Eighteen-word titles aside, how a nanobody meets an Rrf2 family regulator

The starting design is a 118-residue nanobody that sets all three of its binding loops, or CDRs, against a bacterial Rrf2 family transcriptional regulator. Every structure and change in binding described here is computed by a model, and none is measured.

Target: MFSQTFEYALRAVVFLAERPNSRWTANQIAEAVQVPAGYLAKVMQILAKKEIVKSQRGLNGGFSLARNPDELTVYEVLTIVDPLPRIRQCPLNIESHKVNLCALHRKLDTSMEMVEQSLRDTKISELFAGEPIFPQA

Starting nanobody: QVQLVESGGGLVQPGGSLRLSCAASGFKFFLYDMNWYRQVPGQGLEWVTSIGNPGNTKYADSVKGRFTVSRDNPKSTVSLQMNSLKPEDTGVYYCMATWGYRGRFKHWGQGTQVTVSS

Computed backbone of the complex, before any changes:
Amino acid sequence: MFSQTFEYALRAVVFLAERPNSRWTANQIAEAVQVPAGYLAKVMQILAKKEIVKSQRGLNGGFSLARNPDELTVYEVLTIVDPLPRIRQCPLNIESHKVNLCALHRKLDTSMEMVEQSLRDTKISELFAGEPIFPQA
Amino acid sequence: QVQLVESGGGLVQPGGSLRLSCAASGFKFFLYDMNWYRQVPGQGLEWVTSIGNPGNTKYADSVKGRFTVSRDNPKSTVSLQMNSLKPEDTGVYYCMATWGYRGRFKHWGQGTQVTVSS
């Protein structure tokens, strides 16, 4: 299950990637991508700390994307804000499970890997090739 | 409906000034980059200037230092102050609103004539 934090972070990143010649306050981004303003401000701080976005202070300040959307992946955004749980050790207290995951936990972990691989294969620029995602009116 | 309406064009002597205005409606103005283009007789459309949010400006080399673009987001207007006008500035000036990666979505105004003639 993808978190709300990841969903909102991805919306913000796509919005900024579509508009590379501008800078935006958190409130402007929140309005454009339908996210509560206080929540988006927190998300933008996380993205800025991890250098996915950059901020500029002052009169003409605001946020912009710090990465090339043809190179930035959805996976990178996910791992920065809310990585998927992976099962590295079997949680059962069984000696044979200390070396290898059992079929139950192996299947769960493999399913997560498939999701992660799909996101590694998806560049941010692929997400806005079609019709507009966010309202313009 | 999206509308862009230019005004302020006219006839002016070389060295003179004009101020163009573009009034926008039908869309969330602050989300768009605003642009001025001009159509010079015998040539295609020429990009003149762009202004992003909040006010990031870019100018063609031929107009740098003479033209100043500005925007007023509350009033949904973009303006072009043209000083030290030359005969080669003559043309139809179009306001254009754009957004999206590499400007793939565009809305054009109808244009206003600027004539610089002695």

Numbering runs sequentially along each chain, without an antibody scheme. In CDR1, K28 lies along the target's tail at Q136 and A137, while F30 and L31 gather around target W24. CDR2 hydrogen bonds to the target loop from N21 to R23. In CDR3, W99 rests against target E18, R19, P132 and Q136, and the following residues reach target D70 and the stretch from F128 to P132.

Each step makes substitutions in the parent sequence, the best nanobody so far, and only a predicted improvement is carried forward.

Would you keep the G52S, G100D, G103N variant or drop it?

Result: Drop it; predicted binding suffers badly. In the parent sequence, G52 grazes target N21 and S22, G100 shares a backbone hydrogen bond with target E18, and G103 has no stable partner. The variant cannot be placed reliably. An aspartate beside E18 could be repelled, but any of the three substitutions might contribute.

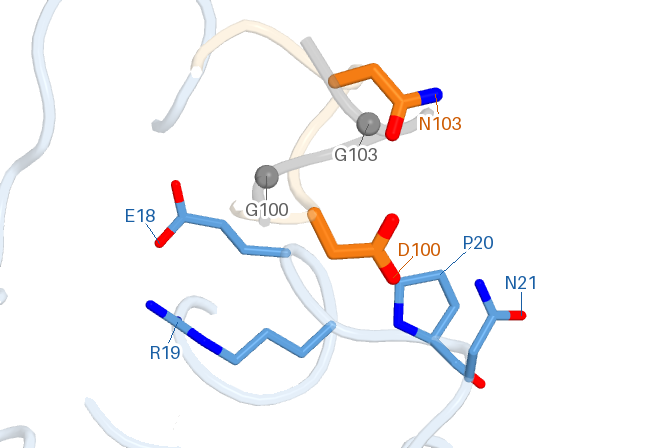
G100D and G103N overlaid on the parent pose near target E18 to N21, with old side chains gray, new ones orange and target residues blue. Throughout, dashed lines are the polar contacts of just the one model drawn; the discussion ignores those that don't recur across predictions.

If L31T went into the binder, would the complex be more or less stable?

Result: Less stable, the model predicts. L31 nestles against target F15 and W24, and its backbone bonds to target R19. With threonine the pose becomes uncertain. A shorter, more polar side chain probably covers those aromatic rings less well.

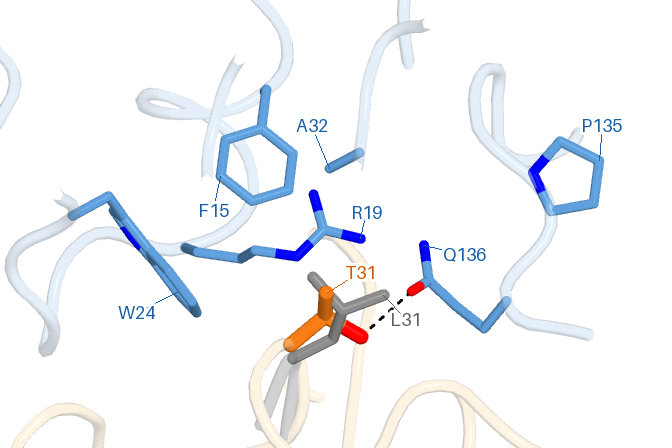
L31T beside target F15, R19 and W24.

What's the verdict on F27L with G55D?

Result: Favourable: predicted binding improves. Position 27 only skims the target's tail with either side chain. G55 has no lasting contact, whereas D55 forms a salt bridge with target R23. That charge pair is a plausible source of the gain, though the substitutions are not tested apart. Binder R104 loses its bond to target A129. Both substitutions enter the parent sequence.

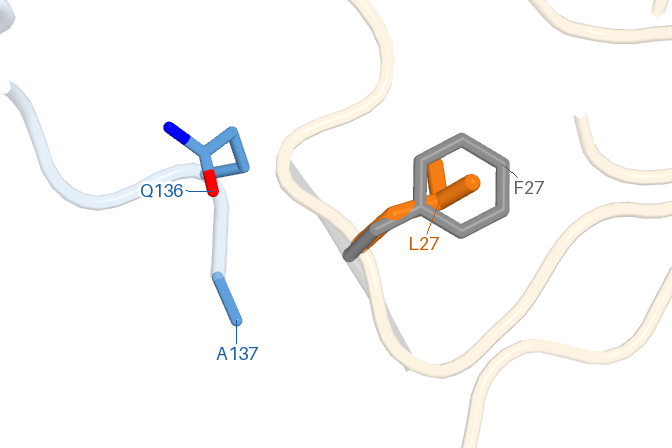
F27L beside target Q136 and A137.

What happens to affinity when Y101F is introduced?

Result: Predicted affinity holds about steady. Removing the tyrosine hydroxyl costs a hydrogen bond to target D70, but the ring still lies against target F128. That bond seems to add little, and Y101 stays.

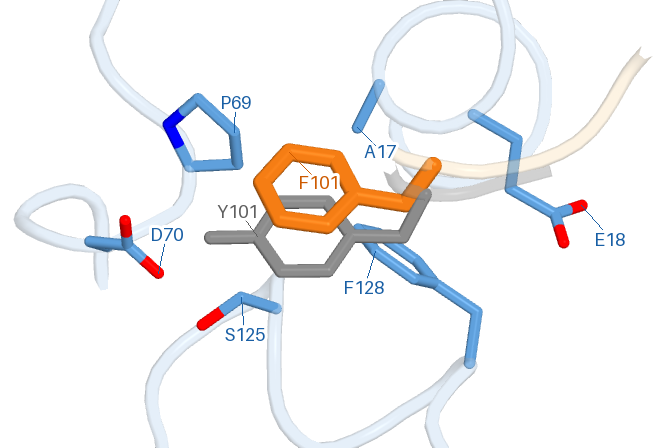
Y101F among target P69, D70 and F128.

Do K28N, Y32S and P54R make this a weaker binder?

Result: Yes, much weaker in the prediction. K28 holds the target's tail, Y32 brushes target Q136, and P54 sits against target R23 and N60. No dependable pose emerges for the variant. Arginine near R23 may be repelled, but the three effects cannot be separated.

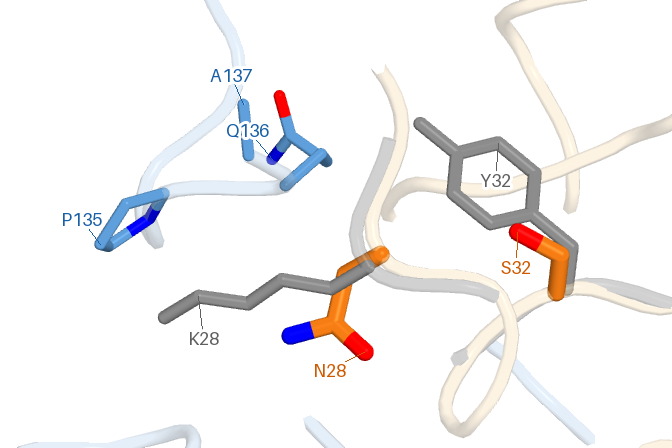
K28N and Y32S overlaid on the parent pose near target P135, Q136 and A137.

Would you keep or drop a variant with K28L and R104Y?

Result: Drop it; modelled binding suffers greatly. K28 lies along the target's tail, and R104 hydrogen bonds to the backbone of target F128 and G130. The new arrangement is unclear. Tyrosine cannot donate to several carbonyl oxygens as arginine can, which may matter alongside the change at 28.

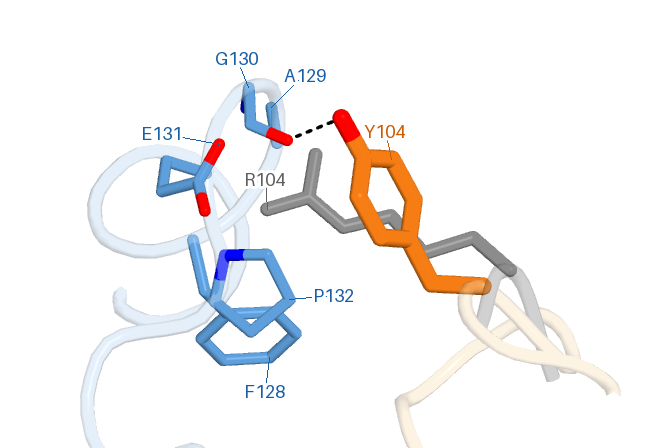
R104Y beside the target stretch from F128 to P132.

With Y101R in the binder, would the complex be more or less stable?

Result: More stable, by the model's estimate. Arginine keeps the packing against target F128 and replaces the hydrogen bond to target D70 with a salt bridge. Binder R104 also regains its bond to target A129. Since tyrosine and phenylalanine fare alike, the gain probably comes from a positive charge on a chain long enough to pack. R101 joins the parent sequence.

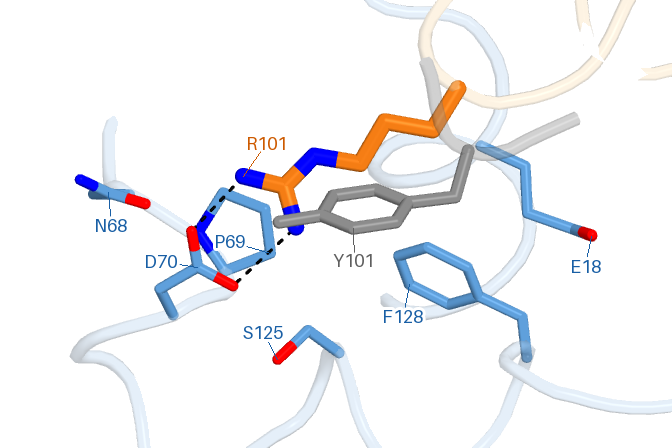
Y101R among target E18, D70 and F128.

What's the verdict on N53K with F105Q?

Result: Unfavourable, with far weaker predicted binding. N53 is closely fitted, bonding to target S22, R23 and Q28 and touching W24, while F105 rests on target P132. The model finds no trustworthy placement for the variant. Lysine may be too long for the asparagine's network, and glutamine gives up a ring that suits proline.

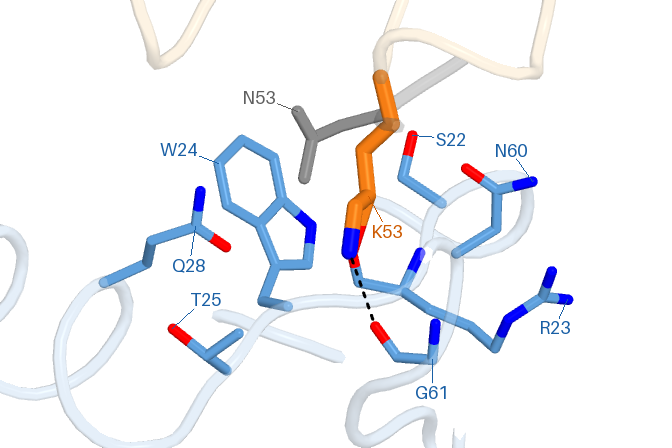
N53K among target S22, R23, W24 and Q28.

What happens to affinity when K28E, D55K and G100K go in together?

Result: Predicted affinity falls sharply. In the parent sequence, K28 meets the target's tail, D55 pairs with target R23 and bonds to N60, and G100 sits close to target E18. The variant's pose is unresolved. K55 would face a like charge, and lysine may not fit at 100, but neither explanation is isolated.

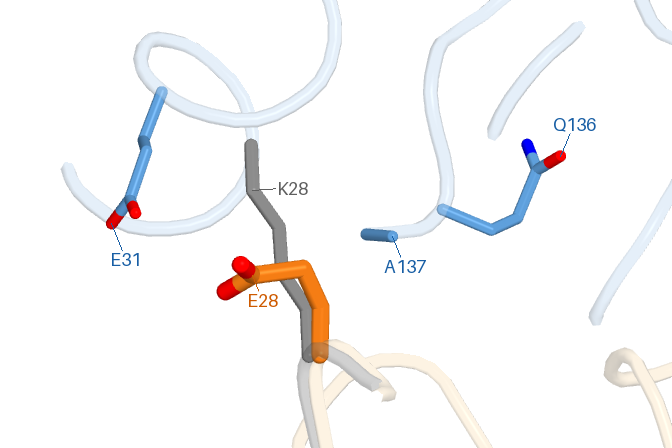
K28E overlaid on the parent pose near target E31, Q136 and A137.

Do T98S, G103N and F105Y make the nanobody a weaker binder?

Result: No, a stronger one is predicted. Positions 98 and 103 have no persistent target contact before or after. Y105 keeps the ring against target P132 and adds a hydrogen bond to the backbone of target G130. That is the most visible explanation, although the other two could affect loop shape. All three are carried forward.

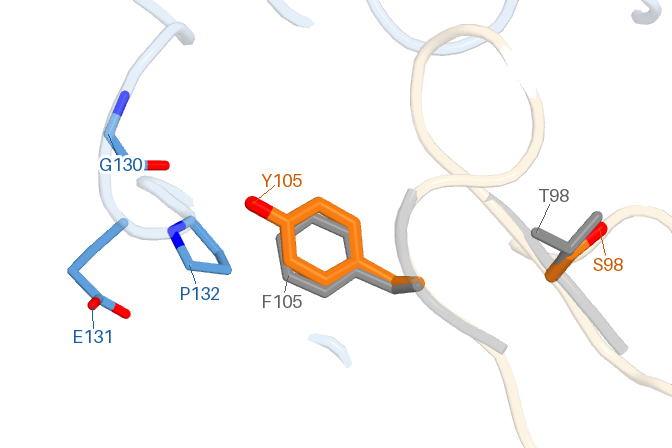
F105Y and T98S with target G130, E131 and P132.

Would you keep the D55G, S98T, R101Y variant or drop it?

Result: Drop it; computed binding suffers heavily. These reversions remove the salt bridges from D55 to target R23 and from R101 to target D70, though Y101 still touches target F128. Position 98 remains out of contact, and binder D33 and N56 lose contacts with target N21. The loss supports the idea that the charge pairs matter.

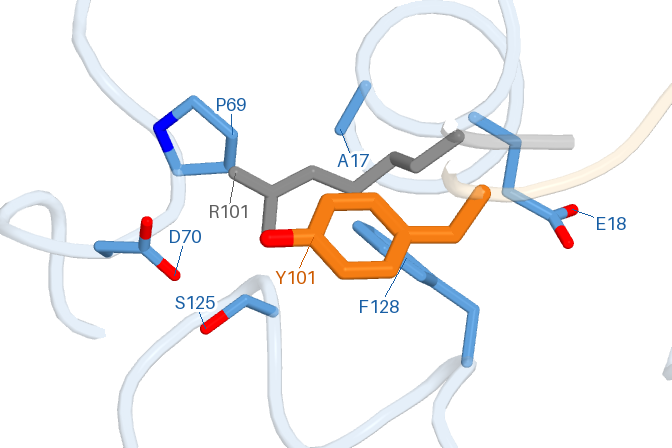
R101Y among target P69, D70 and F128.

If Y105L went into the binder, would the complex be more or less stable?

Result: Much less stable in the model. Leucine gives up both the bond to target G130 and the packing against P132, touching target Q136 instead. Binder K28 loses its hold on Q136, and L31 its bond to target R19. New hydrogen bonds from binder Y32, W99 and R101 do not compensate. An aromatic ring at 105 seems to help seat the wider interface.

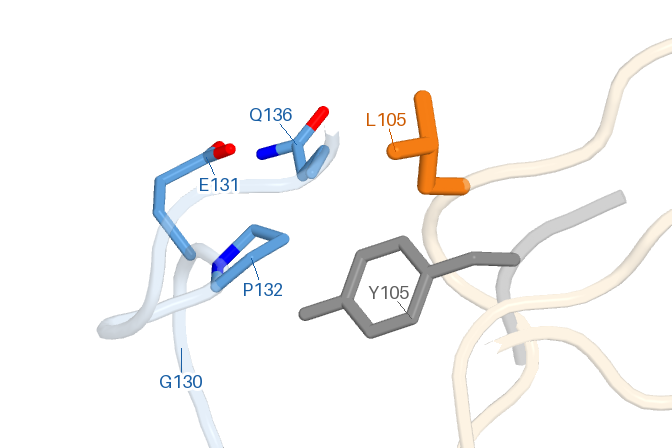
Y105L near target G130, P132 and Q136.

What's the verdict on G52I, R104S and Y105R?

Result: Unfavourable, with much weaker binding expected. I52 gains packing against target S22, but S104 loses the bonds to the target backbone from F128 to G130, and R105 finds no steady partner. Several CDR1 contacts also go. Releasing the target stretch from F128 to P132 probably outweighs the gains.

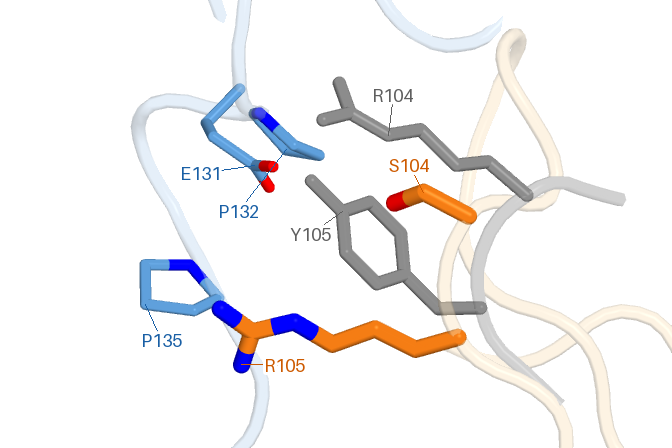
R104S and Y105R near target E131, P132 and P135, with the parent overlaid on the variant's pose.

What happens to affinity with P54G, K58R and R104S?

Result: Modelled affinity falls steeply. G54 makes a backbone bond to target R23 but lacks proline's packing against R23 and N60. R58 loses the lysine's hydrogen bond to target N21, and S104 again lets go of the target backbone. CDR1 contacts loosen too, so the cost may be spread over all three loops.

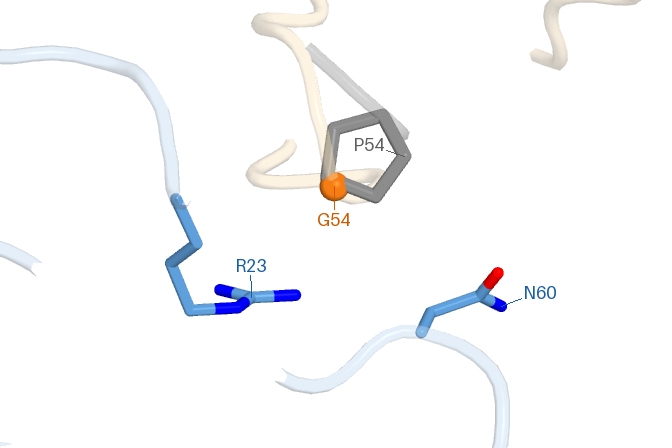
P54G beside target R23 and N60.

Does G26L make this a weaker binder?

Result: Yes, far weaker by prediction. G26 only grazes target A137, and leucine makes no lasting contact. Nearby, however, binder K28 loses its backbone bond and packing with the target's tail. Glycine may allow a CDR1 shape that leucine cannot easily adopt.

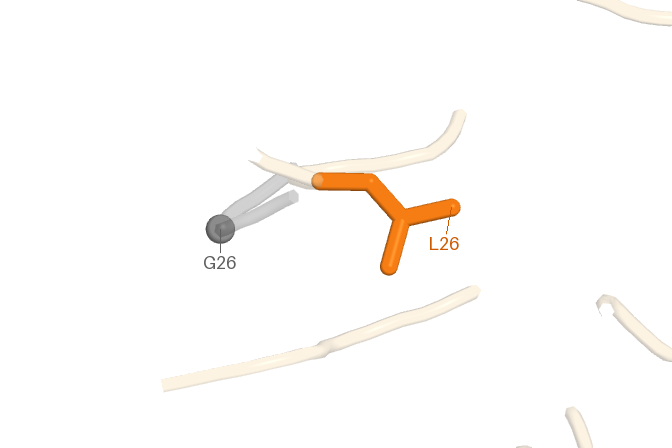
G26L with the parent overlaid on the variant's pose, and no target residue near enough to draw.

Would you keep or drop a variant with L31Y, Y32Q and G52H?

Result: Drop it; predicted binding suffers severely. Each new residue gains something: Y31 reaches target A32, Q32 bonds to target Q136, and H52 presses against target N21 and S22. But position 31 loses its bond to target R19, and binder K28 leaves the tail for a salt bridge with target E31. The added contacts apparently cannot replace the original fit.

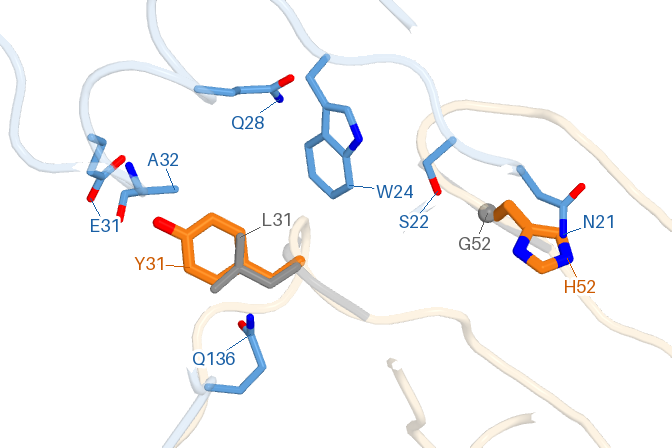
L31Y and G52H among target N21, S22, W24 and A32.

If D33S went into the binder, would the complex be more or less stable?

Result: About equally stable, the model suggests. D33 hydrogen bonds to target N21 and S22, while serine scarcely reaches S22. Binder K28 also loses its packing against target Q136 but keeps the backbone bond. The aspartate's bonds appear dispensable, perhaps because water substitutes for them. The parent sequence keeps D33.

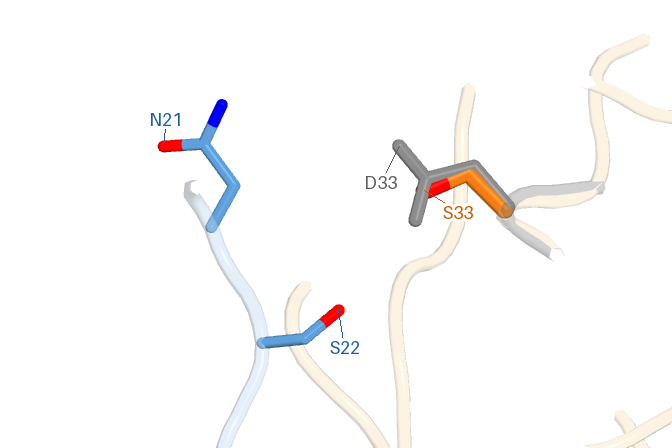
D33S beside target N21 and S22.

What's the verdict on L27R?

Result: Unfavourable, with far weaker computed binding. Where leucine skims the target's tail, arginine bonds to the backbone of target A137. Meanwhile binder K28 loses its backbone bond to target Q136 and its packing against Q136 and A137. As with G26L, disturbing that neighbour is the likely cost.

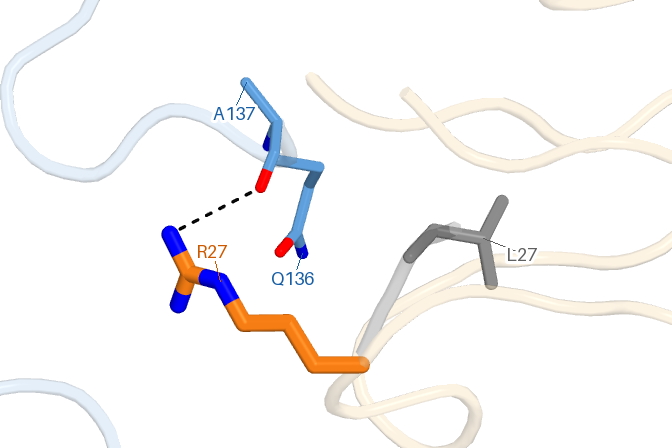
L27R beside target Q136 and A137.

The best design overall carries F27L, G55D, T98S, Y101R, G103N and F105Y. It is predicted to bind far better than the start, and its interface is modelled with confidence.

Final nanobody: QVQLVESGGGLVQPGGSLRLSCAASGLKFFLYDMNWYRQVPGQGLEWVTSIGNPDNTKYADSVKGRFTVSRDNPKSTVSLQMNSLKPEDTGVYYCMASWGRRNRYKHWGQGTQVTVSS

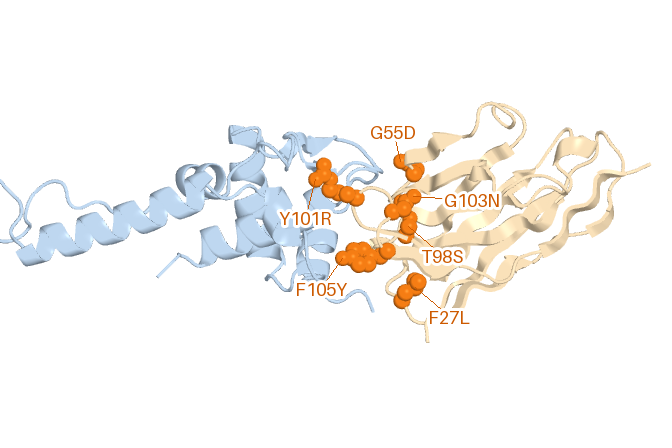
The whole final complex, with the target pale blue, the binder pale orange and side chains that differ from the start as orange spheres.

Against this target, the predictions favour complementary charges: aspartate at binder position 55 for target R23, and arginine at 101 to reach target D70 while lying against F128. They favour arginine at 104 for the target backbone from F128 to G130, and an aromatic ring at 105 against target P132, with tyrosine adding a hydrogen bond. Single substitutions support the choice of R101 and of a ring at 105, whereas the evidence for 55 and 104 comes from combinations.

The favoured interface also keeps hydrophobic L31 against target F15 and W24, compact N53 and P54 around target R23, and K28's backbone paired with target Q136. Binder F30 and W99 supply packing but are untested, and D33 tolerates serine. The predictions argue against bulk at binder position 26, arginine at 27 and, less certainly, larger replacements for G52 and G100. They also discourage gaining a contact at the expense of CDR1's hold on the target's tail.